# Editing a minibinder against a DUF3577 protein

The target is a DUF3577 domain-containing protein from Enterobacterales.

Target sequence: MSENTTVLTKNDYFNLNIKGLGYLNNIRHVSTASGTFLSCVINALNGPGDNPVYVRFDITVVGKEATSLIGRCQKAVDEDKKVLLGFTLSNPSTDIFTLKRGDHAGEQRVSLKARLIKVDWIKIGQEKVYQAEQSDSMPPQNGITQKEYAENSF

Starting minibinder: NEEEEEEDEDKHRLYRPMSRRELKELLRMLLEMIQDARANGGSPEMIRELEEYARYFFGDNYLDYLQQ

Folding the sequences together gives this model.
Amino acid sequence: MSENTTVLTKNDYFNLNIKGLGYLNNIRHVSTASGTFLSCVINALNGPGDNPVYVRFDITVVGKEATSLIGRCQKAVDEDKKVLLGFTLSNPSTDIFTLKRGDHAGEQRVSLKARLIKVDWIKIGQEKVYQAEQSDSMPPQNGITQKEYAENSF
Amino acid sequence: NEEEEEEDEDKHRLYRPMSRRELKELLRMLLEMIQDARANGGSPEMIRELEEYARYFFGDNYLDYLQQ
Repeated sequence: MSENTTVLTKNDYFNLNIKGLGYLNNIRHVSTASGTFLSCVINALNGPGDNPVYVRFDITVVGKEATSLIGRCQKAVDEDKKVLLGFTLSNPSTDIFTLKRGDHAGEQRVSLKARLIKVDWIKIGQEKVYQAEQSDSMPPQNGITQKEYAENSF
Repeated sequence: NEEEEEEDEDKHRLYRPMSRRELKELLRMLLEMIQDARANGGSPEMIRELEEYARYFFGDNYLDYLQQ
């Protein structure tokens, strides 16, 4: 049996993830020497109720599914519609940067950075436009995974 | 105008307070999702998670927030 080469799997990692909900903004296509990816801002909702705040995350979107879903929100975000999503972030980190413009140029600010690895659902305005299949999802292993991600906007 | 400049500066804030209006809007969006999931056979796990968010932000009596 195949017991010796599988002692450690991904389930054995202590992954630091952040699960929550927030508003999606500022979707940008980023080109690098090694390829392209999406970045965005998530203003994550943080309570408790007597002092709720938005927490800004500067996000790199990871994986084909999350990339397709976020990209399909581009029009809604560009139109300043409220786009709320359930998310899982990974690899949180901080970056200190200096403001270059405006009344506060020269001041330092902190960026919270993370990777968006899963989108649980998306609501745009009054419409839920996406909901991920949960643990009872059957893998589409019949030579066709999930349908080719739709290129149309939501 | 000055209001637009303040909003632009607020967009760079790491932590930004939510207004009462924004909180009511969030609660309505959460409740709409819960209602839709219940009416259309949505996942019980999703409904539970959305209700947990509502309780987290608004307390166990979050429905009272909309009534007055």

Every structure and binding outcome here comes from computation, with no experimental measurement behind it.

## Round 1: L23E

Binder L23, in helix 2, rests against target P52. Predicted binding is unchanged with glutamate, so the starting design remains the parent sequence. E23 still meets the proline, probably through its methylene groups, which suggests that this contact does not require leucine.

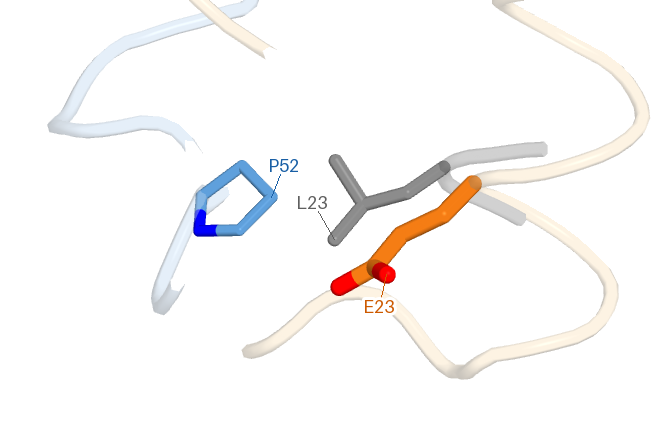
L23E beside target P52, with the old side chain in gray, the new one in orange and target residues in blue. These views use one predicted model apiece and draw its polar contacts as dashes; some don't hold up in repeat predictions, and the text doesn't count them.

## Round 2: L14F, R16L, P17A

Binder loop residue L14 pairs its backbone with target R56 and lies against V110 and L112. In the binder's strand, R16 makes backbone and packing contacts with target Y54, while P17 grazes target P52, V53 and Y54.

The variant ranks far lower and is dropped. It cannot be placed reliably on the target. A bulkier residue at 14 or the loss of proline's rigidity might upset the strand pairing, but no edit is tested alone.

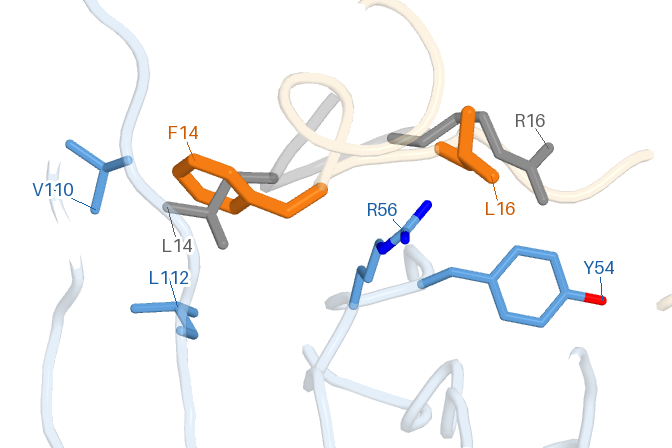
L14F and R16L with target Y54, R56, V110 and L112.

## Round 3: R16W, L30W, M46K

Binder R16 pairs with target Y54, L30 in helix 2 brushes target L21, and M46 in helix 3 contacts target W121 and Q131.

Together these edits are predicted to impair binding severely, and none is kept. The model finds no dependable binding arrangement. Crowding by the tryptophans and a new charge at a nonpolar contact are both plausible causes.

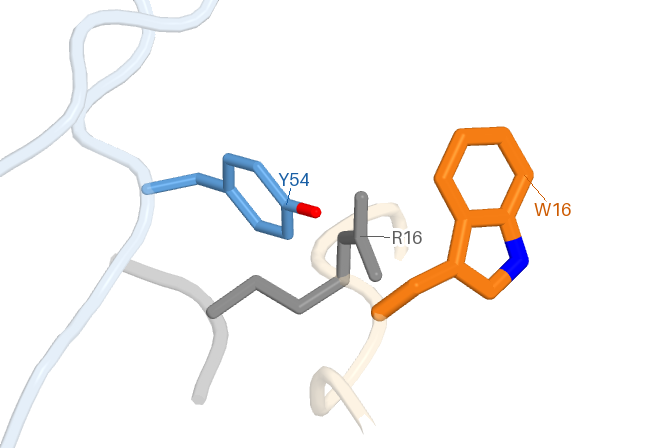
R16W near target Y54, with the variant overlaid on the earlier design's pose.

## Round 4: M33W, D36W, Y56L

In binder helix 2, M33 touches target W121, K123 and K128, and D36 forms a salt bridge with that same K128. Binder Y56, in helix 3, sits against target G47.

The prediction is about level, and the parent sequence stays. Both tryptophans reach target V129, while binder L56 only skims target G49. New nonpolar contact may offset the lost salt bridge.

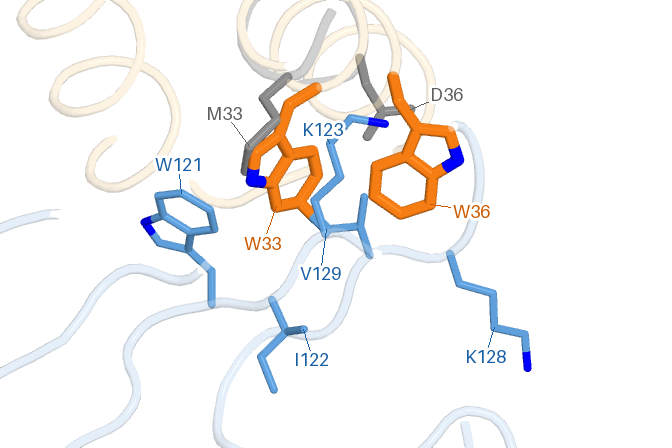
M33W and D36W with target W121, K123, K128 and V129.

## Round 5: M46L

Binder M46 lies against target W121 and Q131. Leucine comes out ahead in the prediction, and M46L enters the parent sequence. L46 keeps the tryptophan contact and adds no partner, so the contacts alone don't explain the gain. Being less flexible than methionine, leucine may settle against the ring at a lower entropic cost.

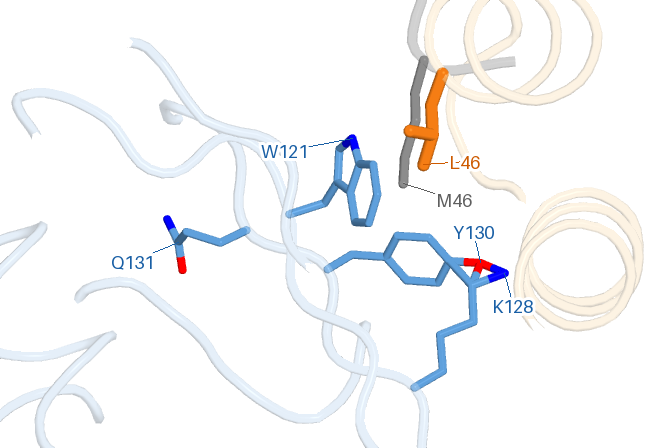
M46L with target W121, K128, Y130 and Q131.

## Round 6: D36E

This edit lengthens binder D36, the salt-bridge partner of target K128, by one methylene. The ranking holds steady, and the edit is left out. E36 makes only glancing contact with target K128 and V129, while binder M33 picks up target V129. Either the bridge is worth little or the new packing compensates.

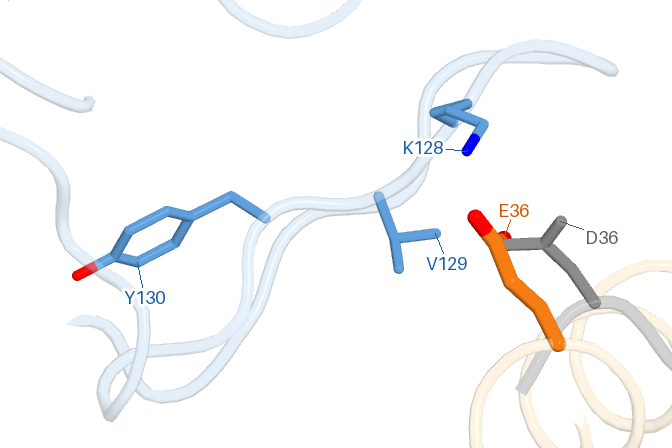
D36E with target K128, V129 and Y130.

## Round 7: R16H, L23Q, E49N

Binder R16 pairs with target Y54, L23 touches target P52, and E49 in helix 3 forms a salt bridge with target K19.

Predicted binding is reduced, so the parent sequence stands. Binder H16 and Q23 preserve the old contacts, but N49 has no lasting partner. The lost charge pair is the likeliest cause, though the other edits could contribute.

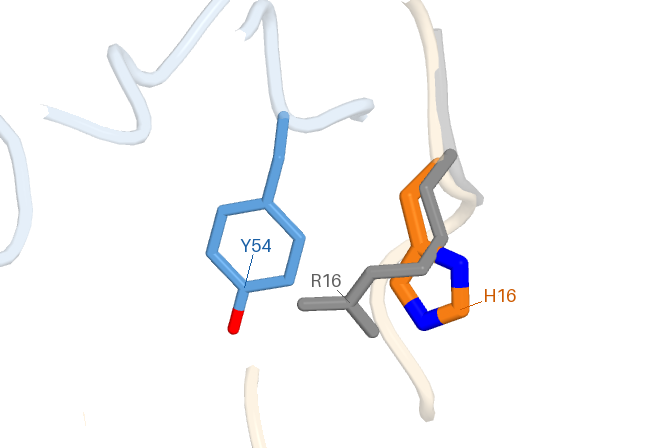
R16H beside target Y54.

## Round 8: M18Q, M33R, E49S

Binder loop residue M18 nestles among target L45, P52, V53 and Y54, with a backbone hydrogen bond to the proline. Binder M33 contacts target W121, K123 and K128, and binder E49 pairs with target K19.

This combination is expected to hurt badly and is discarded. No trustworthy complex emerges. Possible reasons include a polar amide in a hydrophobic patch, arginine beside the target's lysines, and removal of the acid at 49 again.

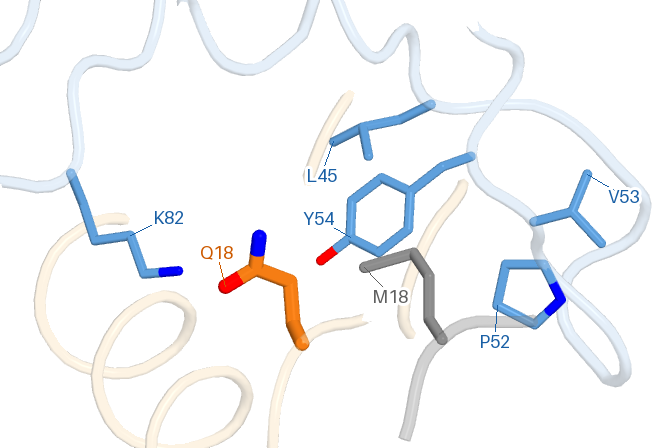
M18Q overlaid on the earlier design's pose, with target L45, P52, V53, Y54 and K82.

## Round 9: L26V

Binder L26, in helix 2, leans on target L45 and L84. Valine ranks about equally and is not adopted. It keeps target L45 and trades L84 for Y23, apparently an even exchange of nonpolar contacts.

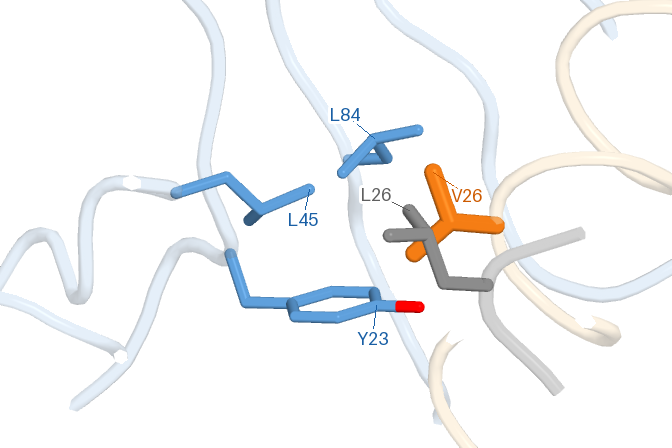
L26V with target Y23, L45 and L84.

## Round 10: E32D

Binder E32, in helix 2, forms a salt bridge with target K123. Shortening it leaves predicted binding unchanged, and the parent sequence keeps glutamate. D32 only just reaches target K123 and Q126. The bridge probably contributes little, as is common when water competes for both charges.

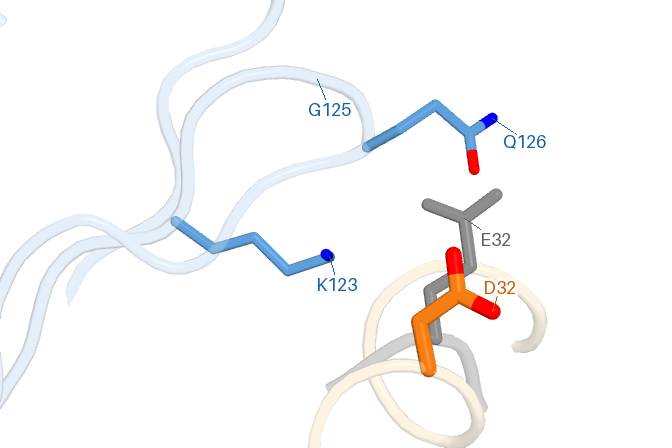
E32D with target K123, G125 and Q126.

## Round 11: E4Q, E22D, A37G

Binder E4, in helix 1, forms a salt bridge with target R101. In binder helix 2, E22 lies against target Y54, and A37 has no regular partner.

The variant ranks alongside the parent sequence and is set aside. Binder Q4 loses the bridge, D22 adds a hydrogen bond to target Y54, and G37 stays out of contact. These effects may be small or may cancel.

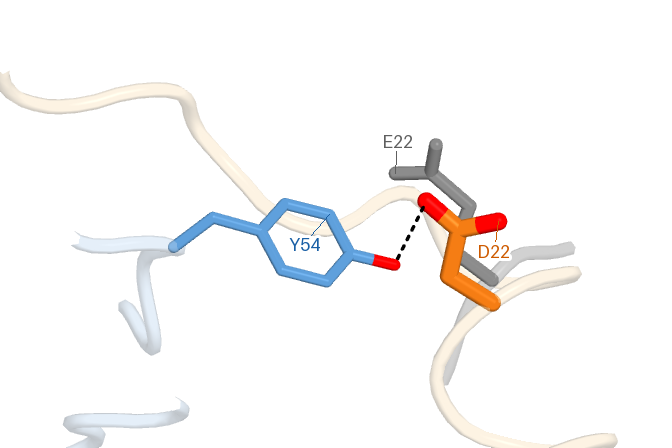
E22D beside target Y54.

## Round 12: H12Y, M33A, F58P

Binder loop residue H12 touches target F97 and L99, and binder M33 meets target W121, K123 and K128. F58, in another binder loop, makes no consistent contact.

Predicted binding is improved, and all three edits join the parent sequence. Binder Y12 keeps its partners and adds target R56, A33 sits against target K123 and V129, and P58 reaches target D50. Binder D36 also gains a salt bridge to target K123 and a hydrogen bond to the V129 backbone.

Tyrosine's larger ring may suit the arginine, and alanine may let helix 2 sit closer, but the credit belongs to the set.

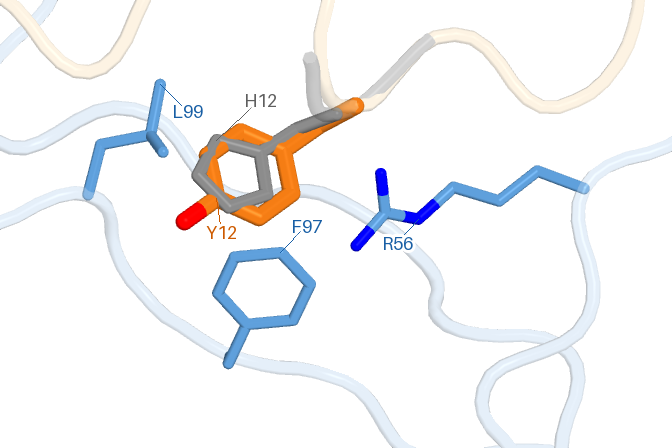
H12Y with target R56, F97 and L99.

## Round 13: L23M, L26T, R55S

Binder L23 contacts target P52, and binder L26 contacts target L45 and L84. R55, in binder helix 3, has no stable partner.

The trio ranks higher and is carried forward. Binder M23 spans target D50 and P52, T26 exchanges its hydrophobic contacts for a hydrogen bond to target Y23, and binder L30 now rests on target L21. Since similarly shaped valine makes no difference at 26, threonine's hydroxyl is an attractive explanation, though its effect is not isolated.

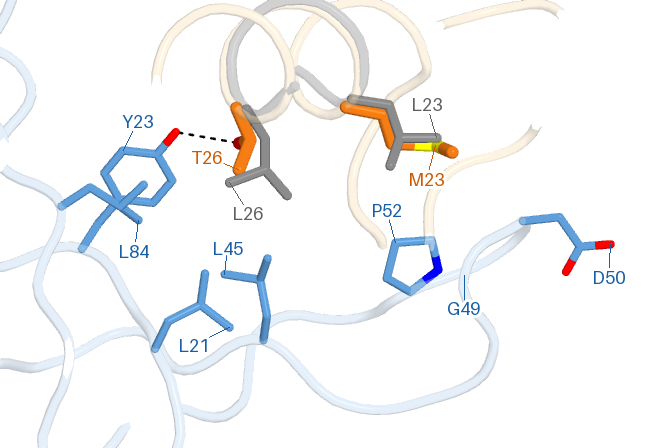
L26T and L23M with target L21, Y23, L45, D50, P52 and L84.

## Round 14: E32D, D36E, N40K

Binder E32 and D36 both form salt bridges with target K123. D36 also bonds to the backbone of target V129 and, like its helix 2 neighbor N40, touches target K128.

The prediction shows no real change, so the parent sequence is retained. The binder shifts: E36 keeps only its bridge, D32 grazes target K123, and K40 disengages. Binder S43 and L46 also lose target Q131, suggesting that these contacts are dispensable.

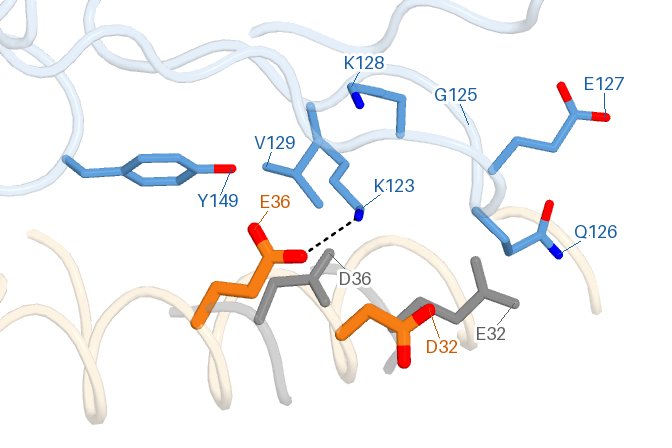
D36E and E32D with target K123, Q126, K128 and V129.

## Round 15: Y15V, D36E, Q67N

Y15, in the binder's strand, lies on target V55. Binder D36 engages target K123, K128 and V129, while Q67 in binder helix 4 has no steady partner.

These edits are expected neither to help nor to hurt, and are not kept. Binder V15 contacts target V53 instead, E36 retains only the bridge, and N67 remains unengaged. Valine favors strands, which may explain why it is tolerated.

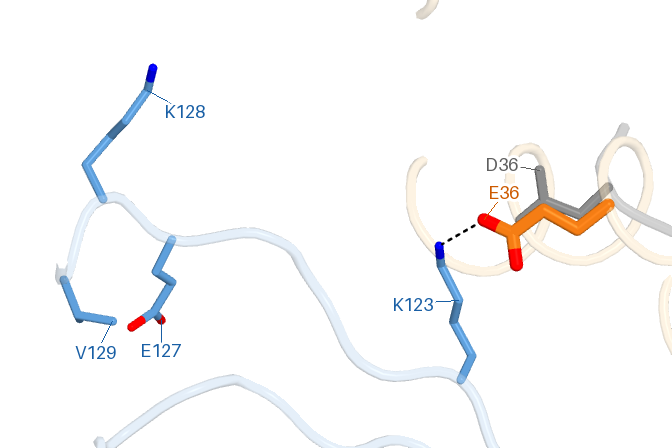
D36E with target K123, E127, K128 and V129.

## Round 16: E32D

Binder E32 now shares target K123 with binder D36, a different setting from round 10. Aspartate again comes out even and is passed over. D32 hardly reaches the lysine, reinforcing the inference that this bridge matters little.

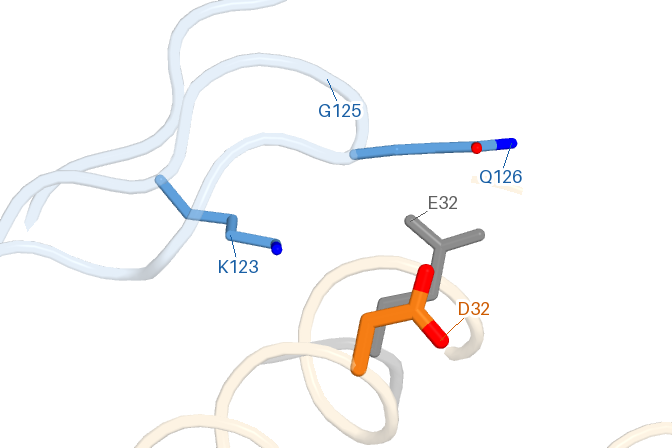
E32D with target K123, G125 and Q126.

## Round 17: N40K, E52R, D60K

Binder N40 touches target K128, while binder E52 (helix 3) and D60 (helix 4) have no persistent contacts.

Predicted binding is unchanged, and so is the parent sequence. None of the new basic side chains holds on to the target, which probably explains why such a large charge shift is tolerated.

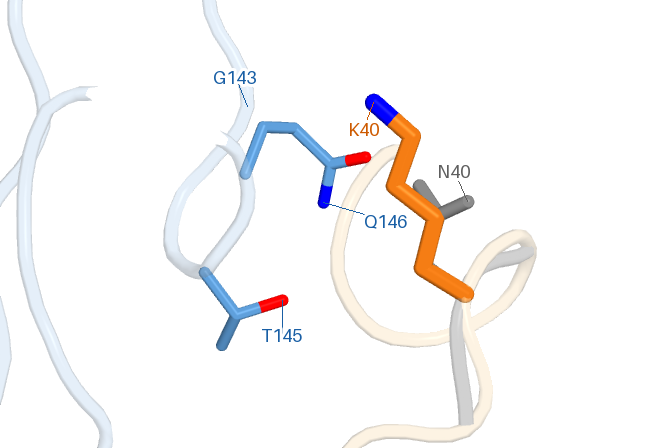
N40K with target G143, T145 and Q146, with the old binder overlaid on the new pose.

## The resulting design

The best design comes from round 13 and carries H12Y, L23M, L26T, M33A, M46L, R55S and F58P. It ranks far higher than the start, with a confidently modelled interface.

Final sequence: NEEEEEEDEDKYRLYRPMSRREMKETLRMLLEAIQDARANGGSPELIRELEEYASYFPGDNYLDYLQQ

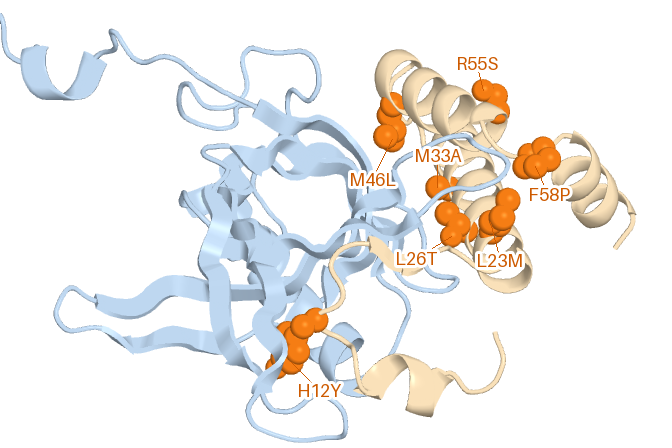
The whole final complex, with the target in pale blue, the binder in pale orange and side chains that differ from the start as orange spheres.

## What this target wants from a binder

The predictions favor backbone pairing of binder L14, R16 and M18 with target R56, Y54 and P52. Hydrophobic side chains at binder 14 and 18 accompany that pairing, along with an aromatic residue at 12 against target R56, F97 and L99.

On the binder's helices, the clearest preference is leucine at 46 against target W121, the only gain traced to a single edit. Binder L50 and Y53 share that ring, while M29 and L30 cover target L84. Grouped edits also point to an acid at 49 facing target K19, a small hydroxyl side chain at 26 facing target Y23, methionine at 23 and proline at 58 near target D50, and alanine at 33, although tryptophan is tolerated there.

The predictions are fairly indifferent to acid length at binder 22, 32 and 36, and to positive charge at 40, 52 and 60. They disfavor combinations that alter binder 14, 16 or 18 along with other changes, such as losing P17, removing the acid at 49, or putting a basic residue at 33 or 46. Every predicted loss involves several edits, so treat each of these as a suspect to avoid, with its individual cost unknown.